The starting design is a 64-residue minibinder with three helices, modelled against UDP-N-acetylmuramyl tripeptide synthase from Eubacteriales (possibly a single domain of it).

Target sequence: MFYIKNKKRVHDKIATILRKWGVKQVLIAGIIGQSNKESTANLINSIFSASKKRFSIVDSKTLINLDVKRFKAYLSELLKNNTDILILKINIFDIDKEIFNYIKFDIIIFTDKADDFSTNISDVYKETMRKAFSLLDDKGVAIVNADDTELTNFLNGIKHYIITYGFNLKASITTSSVGDMVDKTDIMCCLQRTVFARNGNVIEPQEFIIKTKSEIYDPYNVLAAATFALVNGVDLNSLNN

Starting design: MSNKKYSSDDVIEAAEEYLDKLRKKGKSDLVSKKDRDEFKEGIKEMDDDDKDIVYDMLKAALKQ

Binder residues Tyr18, Leu19 and Leu22 in helix 1 gather around target Trp21. From helix 2, Phe39 lies against target Ile14, Ile17, Leu18 and Trp21. Helix 3 pairs Asp49 and Asp50 with target Lys72 and sets Met57 among target Leu18, Val23, Gln25 and Leu79.

Nothing here is measured in a lab: every structure and outcome is a computed prediction. Each step mutates the parent sequence, meaning the best design so far.

## Step 1: D47I

Relative to the parent sequence, D47I makes a poorer predicted binder. In the binder loop before helix 3, Asp47 only grazes target Lys8, and isoleucine only grazes target Lys7 and Lys72. Binder Met1 also loses contact with target Arg70. A hydrophobic group may suit these lysine-rich surroundings less than an acid does, and the mutation is dropped.

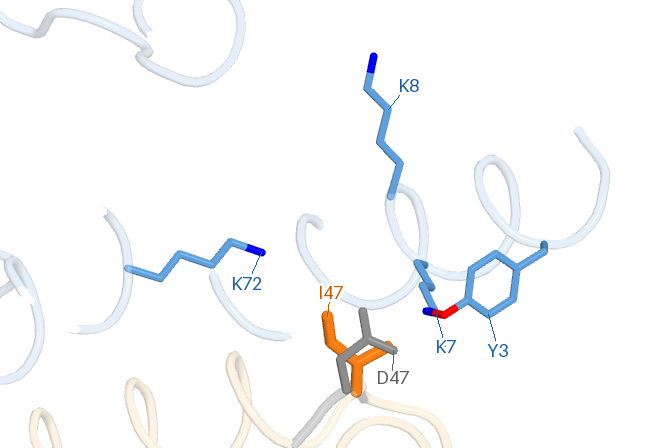
D47I, with the old side chain in gray, the new one in orange, and target Tyr3, Lys7, Lys8 and Lys72 in blue. Only one of the repeated predictions is pictured each time, with dashes for its possible hydrogen bonds; the discussion ignores those that don't recur across predictions.

## Step 2: M46L

If M46L is made, binding is expected to be comparable. The loop methionine rests on target His11 and Ile14, whereas leucine meets Phe2, Val10 and His11. One set of largely nonpolar contacts seems to substitute for another. The parent keeps Met46.

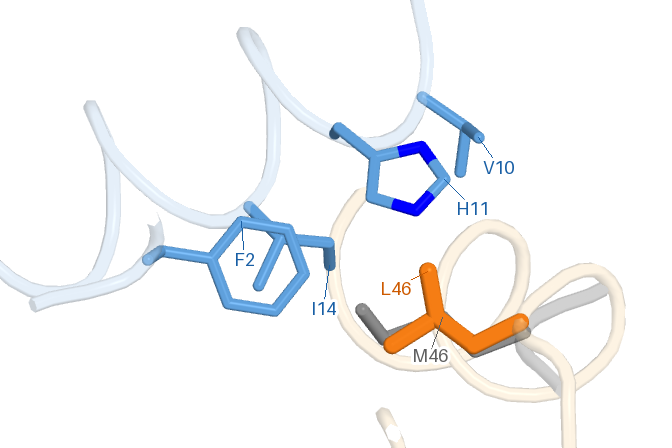
M46L beside target Phe2, Val10, His11 and Ile14.

## Step 3: D56Y

The modelled interaction of the D56Y variant gains strength over the parent sequence. In helix 3, Asp56 hydrogen-bonds to target Ser76 and touches Leu79 and Lys80. Tyrosine gives up that bond and lies against all of these residues, its ring probably covering the leucine and the lysine's carbon chain better. Elsewhere, binder Asp47 gains a salt bridge to target Lys72, and binder Met46 reaches target Phe2. D56Y is carried forward.

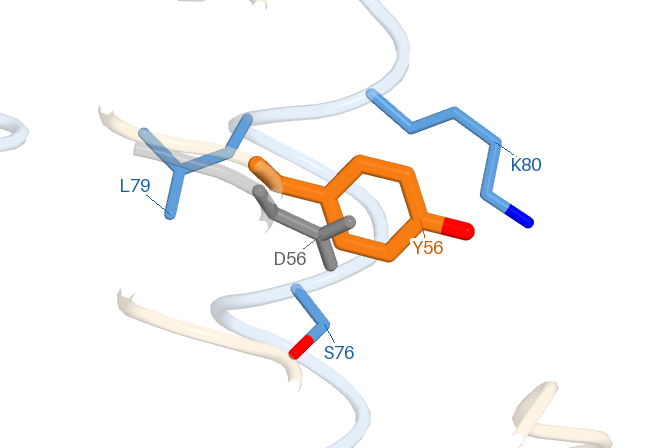
D56Y with target Ser76, Leu79 and Lys80.

## Step 4: G42I

The prediction places G42I below the parent sequence. Gly42 in helix 2 hardly reaches the target, while isoleucine presses on target Val10, Lys13 and Ile14. Contacts also form elsewhere, but binder Phe39 loses target Leu18, binder Glu45 loses target Val10, and the backbone of binder Leu30 loses its hydrogen bond to target Trp21. The branched side chain may shift how the helix sits. Gly42 stays.

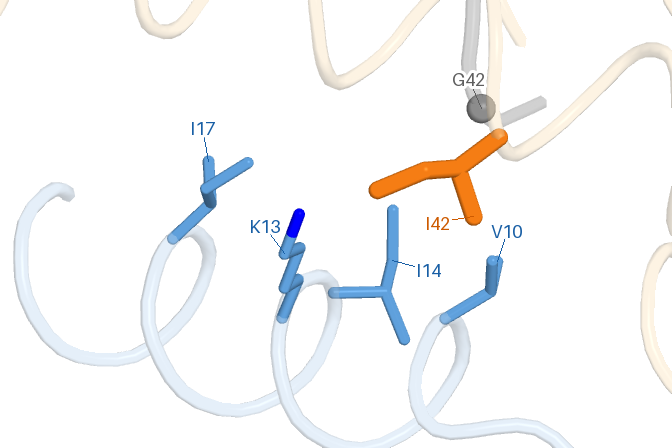
G42I with target Val10, Lys13, Ile14 and Ile17.

## Step 5: D52N+A60R

Built into the parent sequence, D52N+A60R tightens predicted binding. Both positions lie in helix 3, and residue 52 only brushes target Ser76 before and after. Ala60 scarcely reaches target Leu79 and Asn82. Arginine lies along both, hydrogen-bonds to the target backbone at Lys24, Gln25 and Thr83, and forms a salt bridge with target Asp84.

Arginine's long chain and positive, hydrogen-donating tip suit loops that offer backbone oxygens and an acid. It is the likelier source of the gain, although neither mutation is tested alone. Both are carried forward.

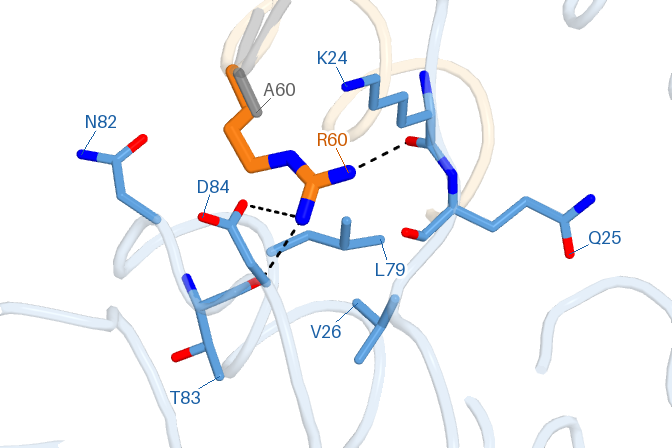
A60R among target Lys24, Gln25, Leu79, Asn82, Thr83 and Asp84.

## Step 6: M46L

For M46L on the updated parent sequence, computed affinity holds steady. Leucine keeps the loop's contacts with target His11 and Ile14 but loses Phe2. Since gaining that contact in step 2 also makes little difference, it appears dispensable here. Met46 is retained.

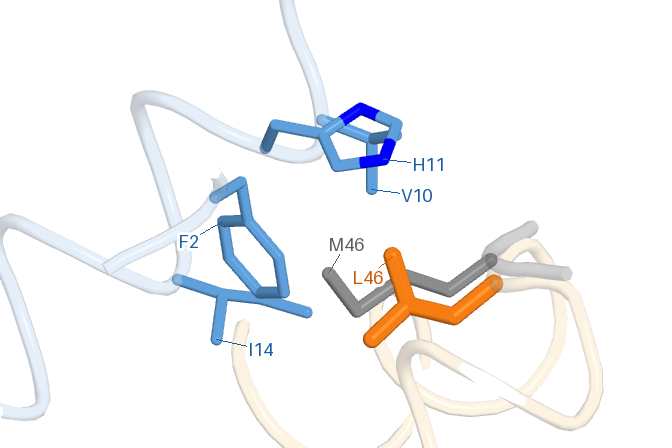
M46L near target Phe2, Val10, His11 and Ile14.

## Step 7: Y18M+D35L

Y18M+D35L gives a predicted binder equivalent to the parent sequence. In helix 1, methionine still touches target Val23 but lacks tyrosine's packing and backbone hydrogen bond with target Trp21. In helix 2, leucine gives up aspartate's salt bridge to target Lys20. These polar links may add little, or new contacts, such as binder Leu58 on target Leu18, may compensate. Neither mutation is kept.

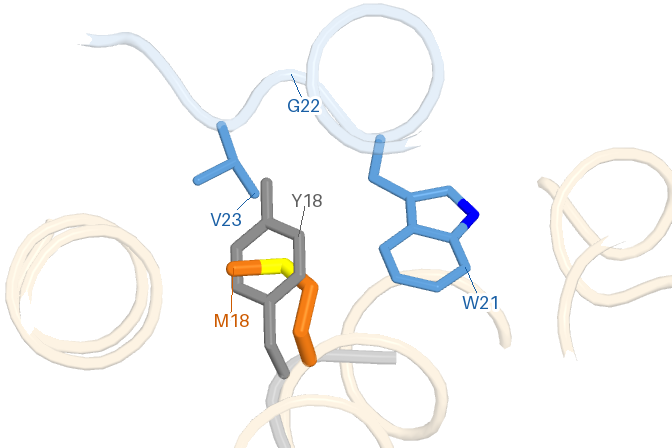
Y18M with target Trp21, Gly22 and Val23.

## Step 8: Y18H+L22E

With Y18H+L22E in helix 1, binding is expected to be comparable. Histidine preserves the hydrogen bond to the backbone of target Trp21 and the contact with Val23. Glutamate, unlike Leu22, finds no lasting partner on the target. Both positions stop packing against the tryptophan, which suggests that this edge of the interface is forgiving. The parent is unchanged.

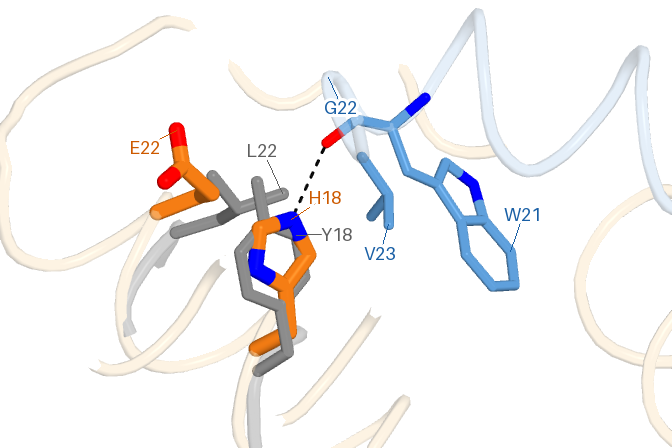
Y18H+L22E beside target Trp21, Gly22 and Val23.

## Step 9: M46Y

The modelled interaction of M46Y keeps the strength of the parent sequence. Like methionine, tyrosine rests on target His11 and Ile14, though it misses Phe2. Binder Ile43 and Met57 lose contact with target Ile14 and Leu18, respectively. The loop apparently has room for a ring without profiting from it, and Met46 stays.

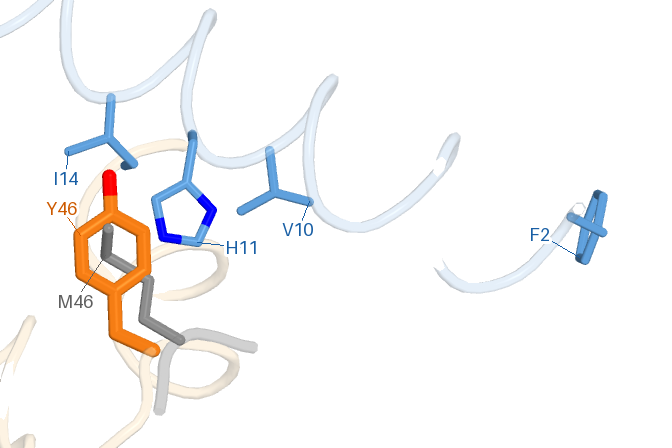
M46Y with target Phe2, Val10, His11 and Ile14.

## Step 10: D47E

The prediction places D47E level with the parent sequence. The longer acid loses the loop's salt bridge to target Lys72 and only skims that residue. Taken with the isoleucine in step 1, this suggests that negative charge here matters more than one exact pairing. Asp47 remains.

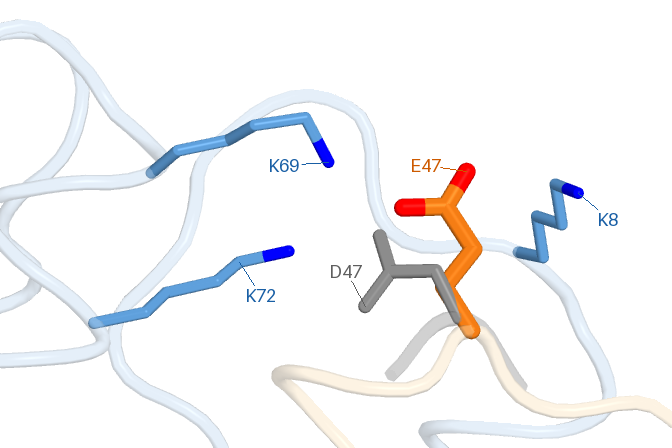
D47E near target Lys8, Lys69 and Lys72.

## Step 11: L22M

Introduced into the parent sequence, L22M preserves predicted binding. Leucine and methionine both lean on target Trp21 from helix 1, as might be expected of hydrophobic side chains of similar size. The mutation is not adopted.

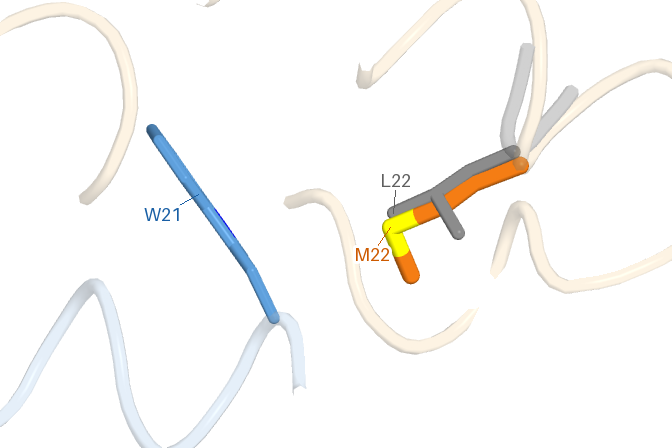
L22M beside target Trp21.

## Step 12: A15Y+Y56N

For A15Y+Y56N, computed affinity declines. In helix 1, Tyr15 meets target Trp21, which alanine hardly reaches. In helix 3, Asn56 keeps target Leu79 and Lys80 but loses Ser76. Binder Leu30 also loses its hydrogen bond to target Trp21, and binder Val54 parts from target Leu18. A cost for removing the ring at 56 would agree with step 3, but crowding by Tyr15 could contribute too. Both are dropped.

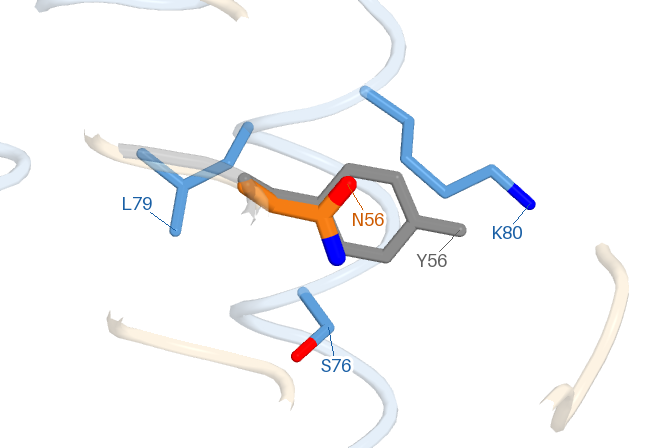
Y56N with target Ser76, Leu79 and Lys80.

## Step 13: R36F+K63F

Relative to the parent sequence, R36F+K63F makes an equivalent predicted binder. Phe36 in helix 2 settles against target Trp21, which arginine only grazes, while binder Leu30 loses its hydrogen bond there. The two effects may cancel. In helix 3, Lys63 is marginal to the interface, and phenylalanine makes no lasting contact. Neither is kept.

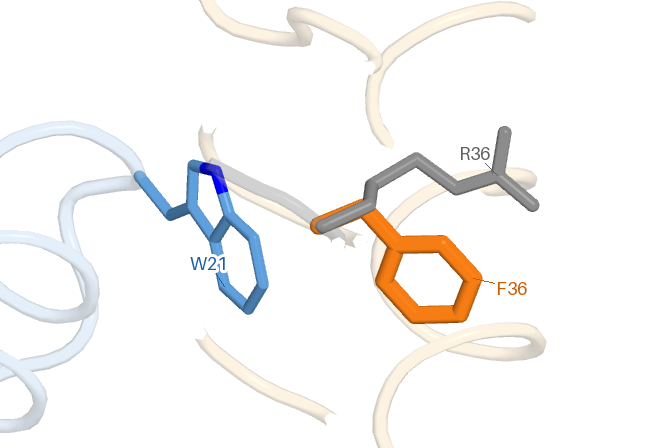
R36F beside target Trp21.

## Step 14: G42K+I43V

If G42K+I43V is made in helix 2, binding is expected to be comparable. Lys42 gains contact with target Ile14 as the shorter Val43 withdraws from it. Binder Glu38 forms a salt bridge with target Lys13, as it does in step 4, again without net benefit. Flexible lysine may fit where isoleucine does not, or valine may make room for it. The parent is unchanged.

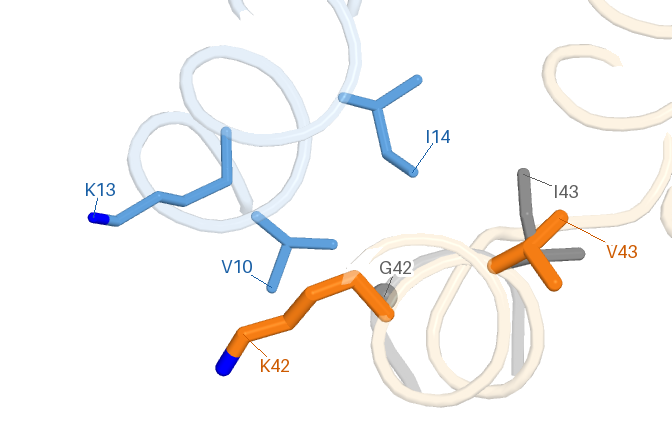
G42K+I43V with target Val10, Lys13 and Ile14.

## Step 15: D35W+R60W

The modelled interaction of D35W+R60W loses a great deal of strength against the parent sequence. Trp35 touches target Ile17 and Lys20 but cannot form aspartate's salt bridge. Trp60 covers target Leu79, Asn82, Thr83 and Asp84, yet makes neither arginine's backbone hydrogen bonds nor its salt bridge. Because step 7 tolerates the loss of Asp35, position 60 is the likelier cause, though bulk at 35 is not ruled out. Both are dropped.

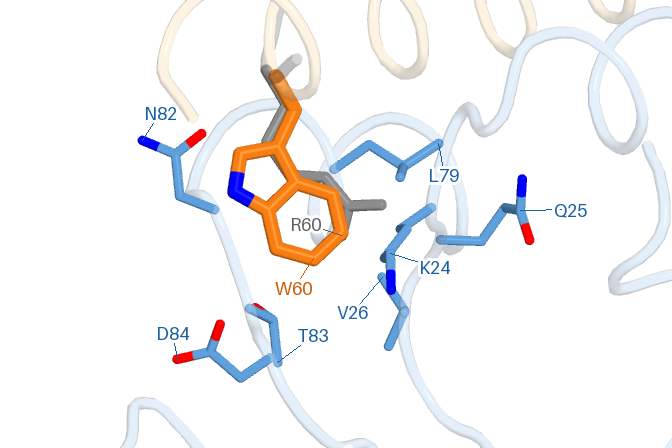
R60W among target Lys24, Gln25, Leu79, Asn82, Thr83 and Asp84.

## Step 16: D35S+E38D

The prediction places D35S+E38D, both in helix 2, level with the parent sequence. Ser35 trades the salt bridge with target Lys20 for packing and a hydrogen bond with target Trp21, while binder Leu30 loses its own bond to that tryptophan. Residue 38 only brushes target Ile14 and Ile17 in either form. The exchange looks roughly even, and neither mutation is adopted.

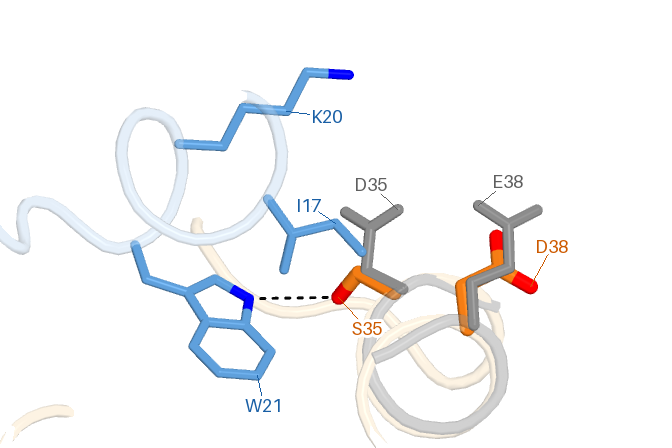
D35S+E38D with target Ile17, Lys20 and Trp21.

## The final design

The best design is D52N+D56Y+A60R. It is predicted to bind far better than the start, with a confidently modelled interface.

Final sequence: MSNKKYSSDDVIEAAEEYLDKLRKKGKSDLVSKKDRDEFKEGIKEMDDDDKNIVYYMLKRALKQ

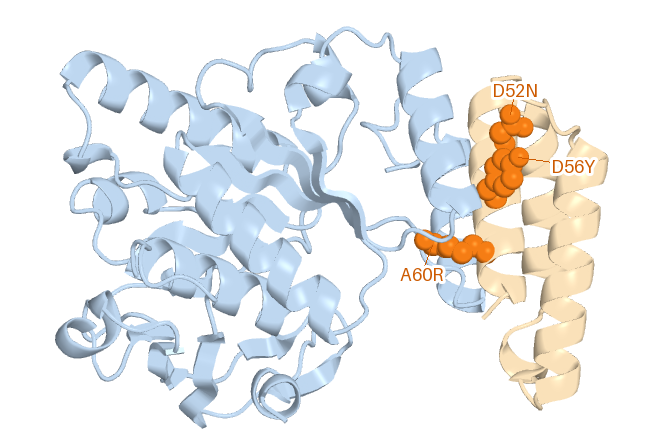
The final complex, with the target in pale blue, the binder in pale orange, and the side chains of D52N+D56Y+A60R as orange spheres.

## What the target favors

The predictions favor a binder whose helix 3 offers an aromatic residue at 56, here tyrosine across target Ser76, Leu79 and Lys80, and an arginine at 60 that reaches target Asp84 and the nearby loop backbone. Asn52 accompanies that arginine but has no evident role of its own. Acids at binder positions 47, 49 and 50 complement target Lys69 and Lys72.

Binder Phe39 and Met57 cover the hydrophobic surface around target Leu18 and appear central, although neither is varied. Binder positions 18, 22 and 46 accept the substitutions tried without gain, and extra packing on target Trp21 brings no predicted benefit in the combinations tested.

The predictions disfavor isoleucine at binder position 42 or 47 and the paired mutations that remove Tyr56 or, most severely, Arg60. Added bulk alone does not seem to help: the favored design puts hydrophobic side chains on the target's nonpolar surface and keeps polar partners for its charges and exposed backbone.